User: A phenylalanine sits among glutamates in a helical site on the PaREP1 domain-containing protein from Thermoproteus. Here are that target and a nanobody designed against it, each numbered sequentially along its chain.

Target: MVCERWERLMQQAERQGNKGKALEFKEKLVECLVYQTRSLVAERRLDEAEALIKQGRDVAKKYGIEELSFHLDLAEREIKAIRERRAKATAQSS

Starting nanobody: QVQLQESGGGLVQAGGSLRLSCAASGTRLRFYTVGWYRQAPGKERELVAGITSFGRIKYADSVKGRFTISRDNAKNTVYLQMNSLKPEDTAVYYCAVGFSSYLGPDSPFPYWGQGTQVTVSS

Predicted starting complex, target first:
Amino acid sequence: MVCERWERLMQQAERQGNKGKALEFKEKLVECLVYQTRSLVAERRLDEAEALIKQGRDVAKKYGIEELSFHLDLAEREIKAIRERRAKATAQSS
Amino acid sequence: QVQLQESGGGLVQAGGSLRLSCAASGTRLRFYTVGWYRQAPGKERELVAGITSFGRIKYADSVKGRFTISRDNAKNTVYLQMNSLKPEDTAVYYCAVGFSSYLGPDSPFPYWGQGTQVTVSS
Repeated sequence: MVCERWERLMQQAERQGNKGKALEFKEKLVECLVYQTRSLVAERRLDEAEALIKQGRDVAKKYGIEELSFHLDLAEREIKAIRERRAKATAQSS
Repeated sequence: QVQLQESGGGLVQAGGSLRLSCAASGTRLRFYTVGWYRQAPGKERELVAGITSFGRIKYADSVKGRFTISRDNAKNTVYLQMNSLKPEDTAVYYCAVGFSSYLGPDSPFPYWGQGTQVTVSS
């Protein structure tokens, strides 16, 4: 799984009662998933970006991370906008 | 489309207090990192205080114990309470908003306010 290292570190810190480190690794997990998704969108690898969004939503549900859901929803809206612009351009040139 | 408006700056005597506000429109600050930065004439911009979307807080050493950052999600606003102000606190104060959880002098914030002047007289 993409970004799994941060998930493992977060869980380990939680088991050790280290709330400061657990919070830090949770932030890194979210940042990793969102930046990887944004990179795929920037490269116009939209199917891969959507697949990563689905994976990231599973992570957000598992841990109750609204911050992750919010940013993945923003990325999905961007993907839809790109696809709509492409569909419109194709229809006009046909 | 994210817009940031700082307010609460002004002229105050040393030892006084000010409360800066950073109100946002076009997004929900709840889901972002917010940093307060300041820049005095001839100085590099420096981090004063920051709060991540997960509630992790950082202060510059020079303001610890005097300044407090807080967030009011209902008002979509982040505050900087500045107590025991010193002439050295004189600067233009900026709020910055971004996704990154890194809080440092070169944090990559895409959204910045226009700044509010704070002047502390001796």

How do they meet?

Expert: All structures and binding effects here are computed, not measured, and may be mistaken. In the nanobody's CDR1, R30 pairs with target E66 and E67, while F31 and Y32 lie against target F70 and H71. CDR2 gathers around target E27, and CDR3 reaches target E31, V34 and Y35.

User: What does Y to R at nanobody position 32 do?

Expert: Predicted affinity decreases sharply. The tyrosine's contacts with target F70 and H71 vanish, and the arginine lands near target R38, where like charges probably repel.

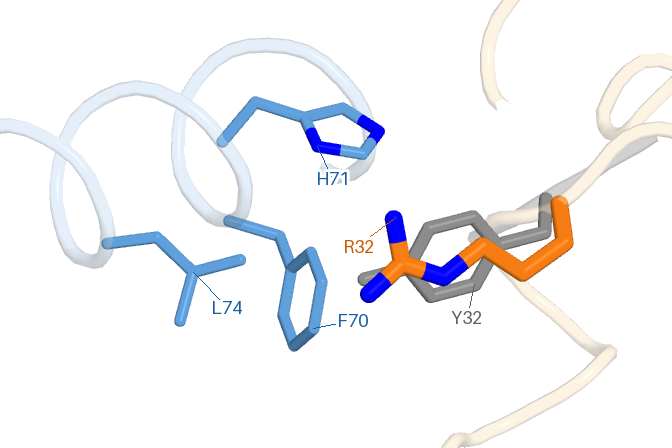
Y to R at position 32 with target F70, H71 and L74, showing the old side chain in gray, the new in orange and the target in blue. In every panel, a dashed line is a polar contact in that particular model; a bond that most other predictions lack is treated as absent in the text.

User: What about R to D at position 30, F to Y at 31 and Y to L at 32?

Expert: This variant is predicted to be strongly deleterious. D30 loses the salt bridges to target E66 and E67, and L32 only grazes target H71, though Y31 adds a hydrogen bond to target E66. Either loss could be responsible.

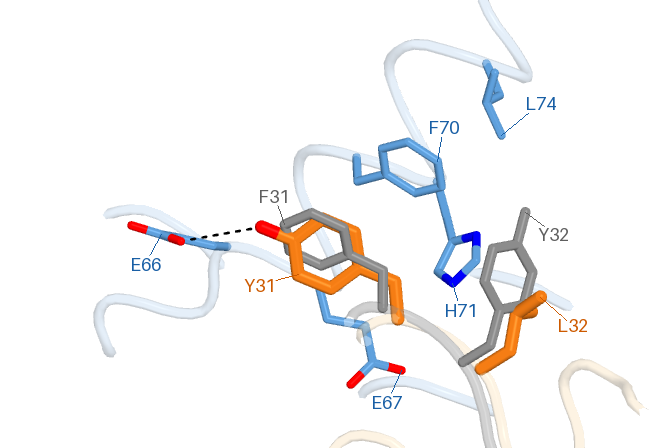
F to Y at position 31 and Y to L at 32, with target E66, E67, F70 and H71.

User: And F to D at position 54, P to R at 105 and F to Y at 109?

Expert: Predicted affinity decreases, and the nanobody docks differently. In CDR2, F54 nestles among target L23, K26, E27, V30, I65 and E67, whereas aspartate finds no lasting contact, plausibly because the patch is greasy and flanked by acids. The CDR3 positions stay off the target, but could still contribute.

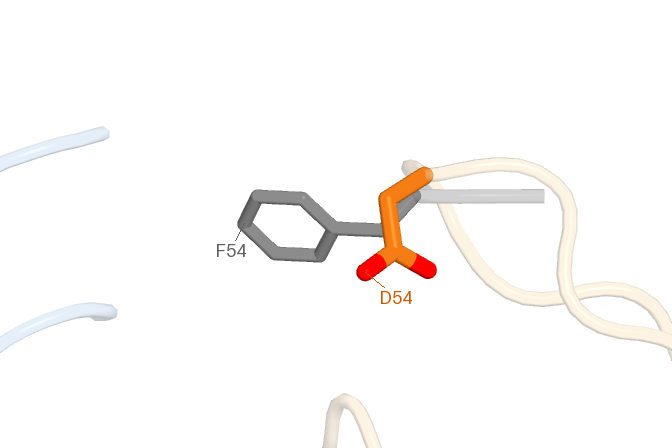
F to D at position 54, with the old binder overlaid on the new pose.

User: How does F to W at position 31 fare?

Expert: A large decrease in affinity is predicted. Tryptophan keeps the contacts with target E66, E67 and F70 and the backbone hydrogen bond to H71, so contacts don't explain it. The double ring may be too bulky.

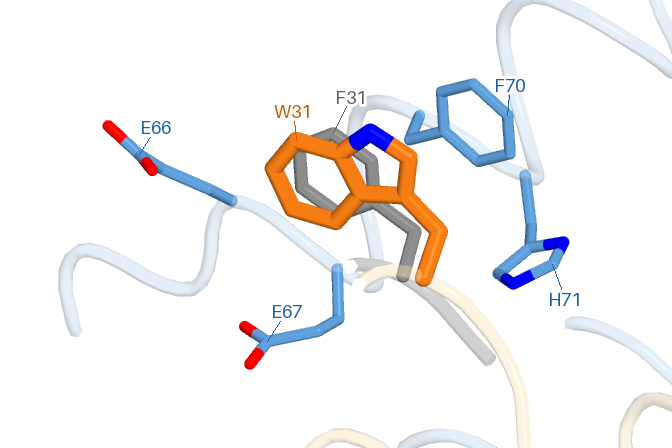
F to W at position 31, with target E66, E67, F70 and H71.

User: And F to Y there, by itself?

Expert: It is predicted to be neutral, so the starting sequence remains the working design. The hydroxyl bonds to target E66 without evident gain. This suggests that positions 30 and 32 account for the earlier CDR1 variant's decline.

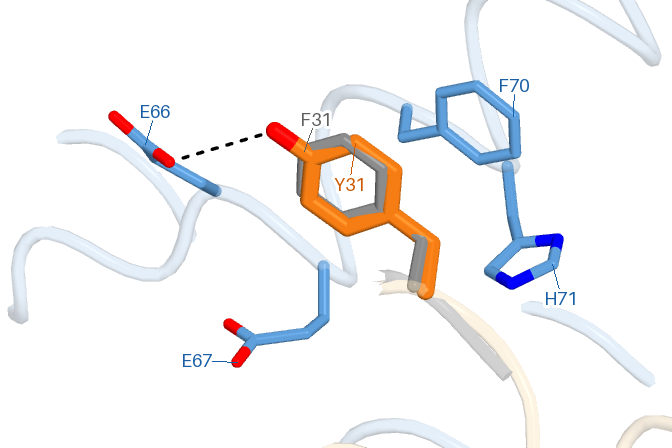
F to Y at position 31, with target E66, E67, F70 and H71.

User: What about F to M at position 31 with S to L at 53?

Expert: Predicted affinity increases, and this becomes the working design. M31 keeps the phenylalanine's contacts. In CDR2, S53 only brushes target E67, while L53 rests against both E67 and V30, possibly burying more nonpolar surface. Nanobody R28 also gains a salt bridge to target E66, and the F54 backbone bonds to target E27. Neither substitution can be credited alone.

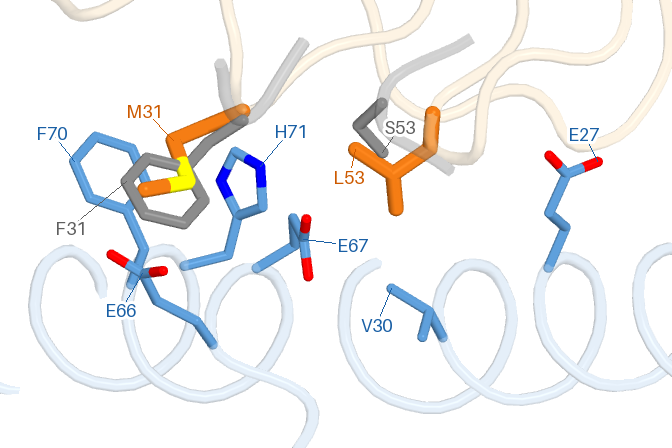
F to M at position 31 and S to L at 53, with target V30, E66, E67, F70 and H71.

User: What does Y to S at position 102, in CDR3, do?

Expert: The substitution is predicted to be beneficial and is carried forward. Neither residue holds a contact with the target, and small shifts at nanobody R56 and S101 offer no clear explanation.

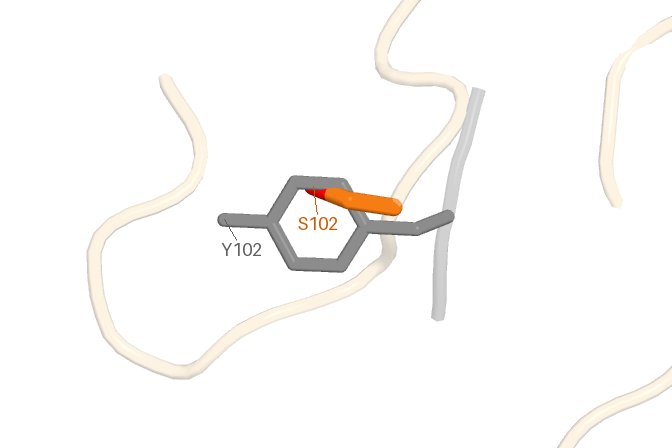
Y to S at position 102, with no target residue close enough to draw.

User: And R to K at position 28, in CDR1?

Expert: Predicted affinity is essentially unchanged, so R28 stays. The arginine's contact with target E66 is marginal in this comparison, and lysine merely skims target F70. Nanobody R30 loses its salt bridge to target E67 without apparent cost.

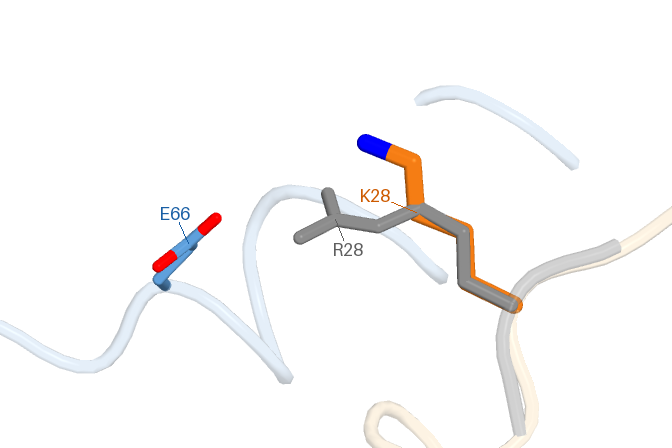
R to K at position 28, with target E66.

User: How about F to I at position 54 with F to E at 99?

Expert: Together they are predicted to be highly deleterious. I54 reaches only target E27 and V30. In CDR3, F99 now lies against target V34 and R38, but glutamate trades these for Y35. The pose shifts, pulling CDR1 away from target E66. Losing both rings may leave too little hydrophobic contact.

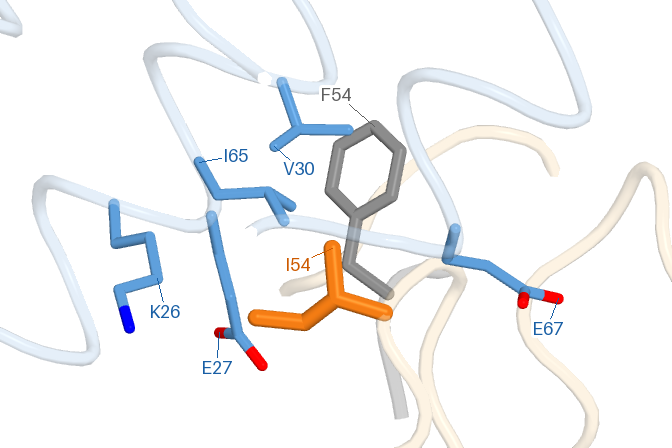
F to I at position 54, with the old binder overlaid on the new pose and target K26, E27, V30, I65 and E67.

User: And M to I at position 31 with S to N at 101?

Expert: Predicted affinity decreases steeply. No reliable binding pose emerges, so the new contacts are unknown. Branched isoleucine might fit poorly beside target F70, or asparagine might disrupt the hydrogen bonding between S101 in CDR3 and target E31.

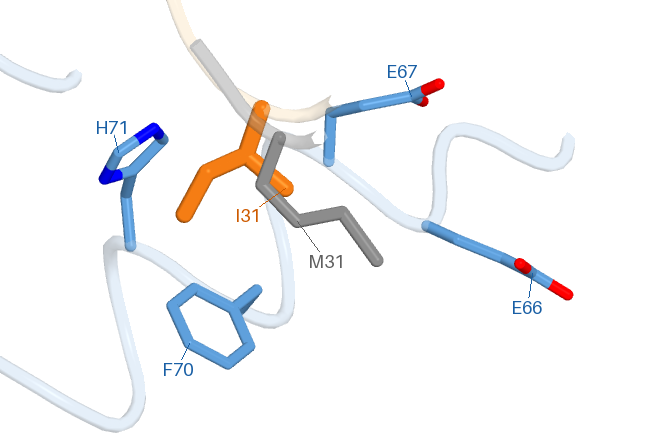
M to I at position 31, with target E66, E67, F70 and H71.

User: What happens with L to M at position 103?

Expert: The predicted effect is neutral, and leucine stays. Neither side chain engages the target from this CDR3 position, which fits the result.

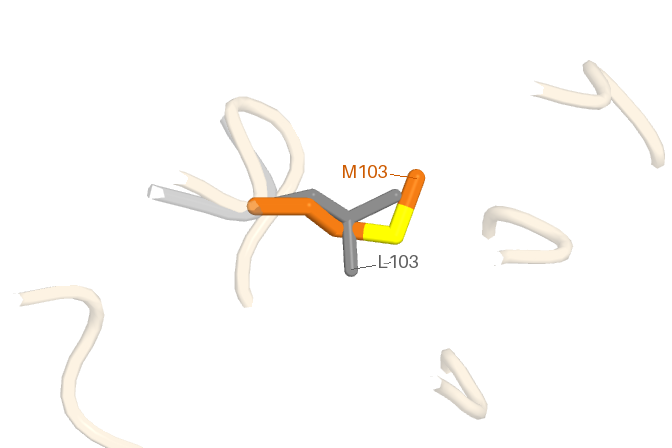
L to M at position 103, with no target residue close enough to draw.

User: And F to A at position 54?

Expert: This substitution is predicted to be severely deleterious. Alanine keeps the backbone bond to target E27 and still touches L23, but cannot reach K26, V30, I65 or E67. With nothing else substituted, the ring's broad coverage is the likely missing ingredient.

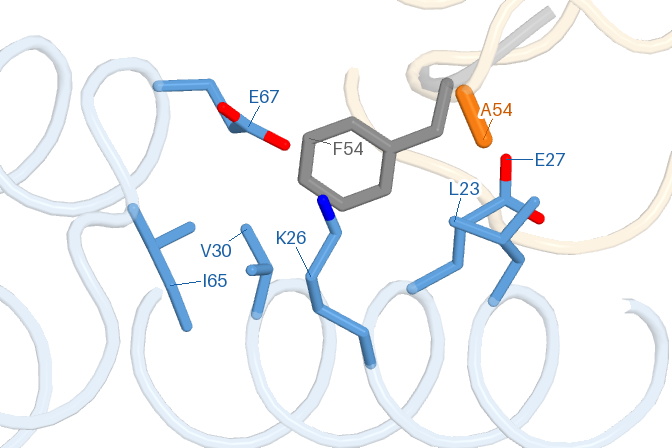
F to A at position 54, with target L23, K26, E27, V30, I65 and E67.

User: What about L to R at position 53 with F to Y at 99?

Expert: Predicted affinity decreases. R53 still touches target V30 and E67 but forms no salt bridge, and the F54 backbone bond to target E27 is lost. Y99 adds contact with target H71 and a hydrogen bond to R38. A charge beside V30 may be costly, though either substitution could be at fault.

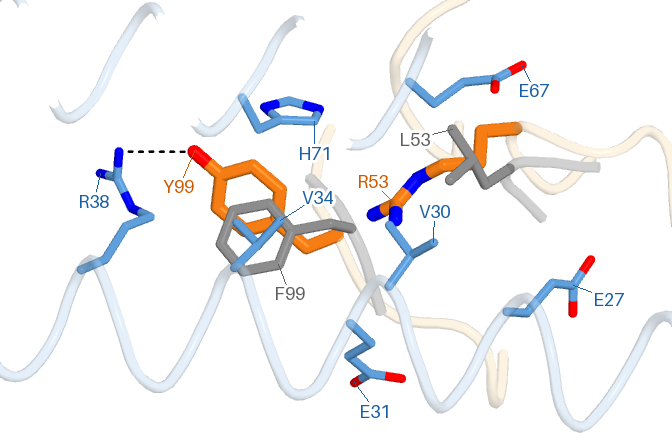
L to R at position 53 and F to Y at 99, with target V30, V34, R38, E67 and H71.

User: And L to S at position 53, F to L at 54 and D to E at 106?

Expert: The combination is predicted to be deleterious. S53 and L54 both fall short of target V30, and L54 also misses I65. Position 106 stays clear of the target, so thinner hydrophobic contact from CDR2 is the likelier cause.

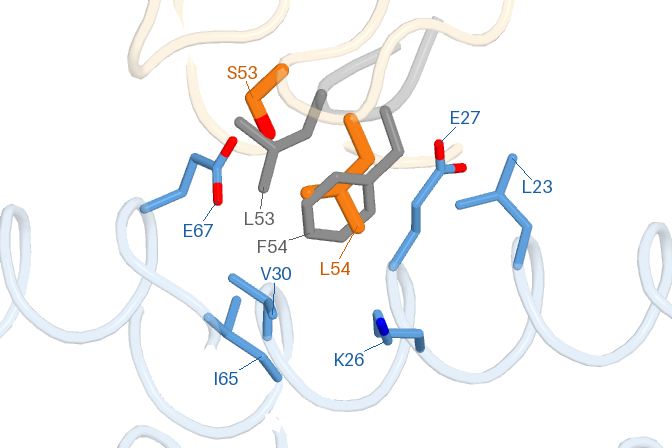
L to S at position 53 and F to L at 54, with target L23, K26, E27, V30, I65 and E67.

User: How do F to V at position 99, L to P at 103 and P to Q at 110 fare?

Expert: Predicted affinity increases, making this the working design. V99 keeps contact with target V34 and exchanges R38 for Y35 and H71. Q110 hydrogen-bonds to target R38, which proline hardly reaches, and the nanobody's P108 backbone bonds to target Y35. P103 makes no lasting contact. CDR3 may be seated better, but individual contributions are unresolved.

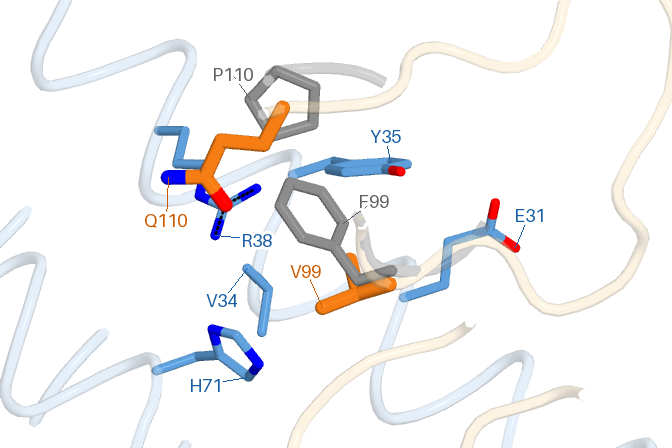
F to V at position 99 and P to Q at 110, with target V34, Y35, R38 and H71.

User: And Y to L at position 32, alone?

Expert: Predicted affinity decreases greatly. Leucine touches target H71 but loses F70, and nanobody V99 slips off target Y35. Arginine also loses F70, suggesting that this spot needs an aromatic ring.

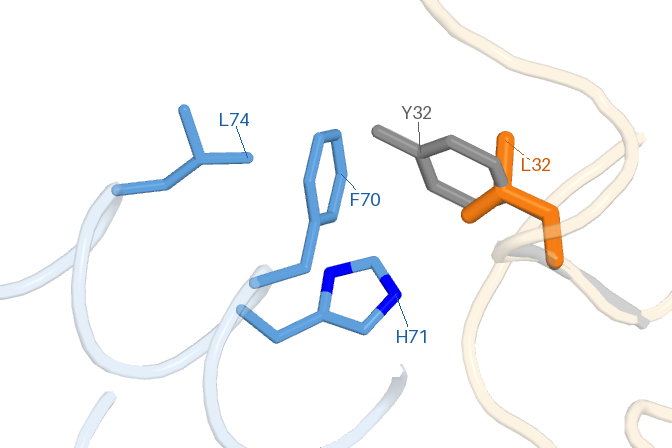
Y to L at position 32, with target F70, H71 and L74.

User: Which design comes out best overall?

Expert: The one carrying M31, L53, V99, S102, P103 and Q110. Its predicted affinity is far above the start's, and its interface is confidently modelled.

Final nanobody: QVQLQESGGGLVQAGGSLRLSCAASGTRLRMYTVGWYRQAPGKERELVAGITLFGRIKYADSVKGRFTISRDNAKNTVYLQMNSLKPEDTAVYYCAVGVSSSPGPDSPFQYWGQGTQVTVSS

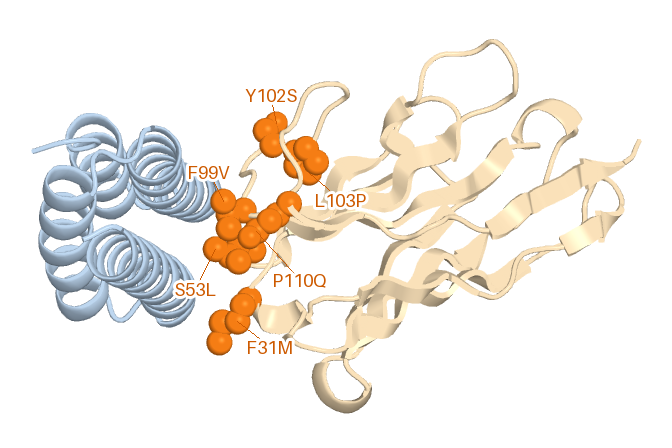
The final complex, with the target pale blue, the nanobody pale orange and side chains that differ from the start as orange spheres.

User: What does this target want from a binder?

Expert: The predictions favor two aromatic anchors: Y32 against target F70 and H71, and F54 across the patch around target V30 and I65. Beside them, they favor methionine at 31 together with leucine at 53. In CDR3, they favor serine at 102, and a small hydrophobic residue at 99 combined with P103 and a Q110 that hydrogen-bonds to target R38.

The best design also meets the target's glutamates with R30, R56, T52 and S101, though none is tested alone. The predictions argue against shrinking either anchor, putting tryptophan at 31, or placing a positive charge at 32 near target R38.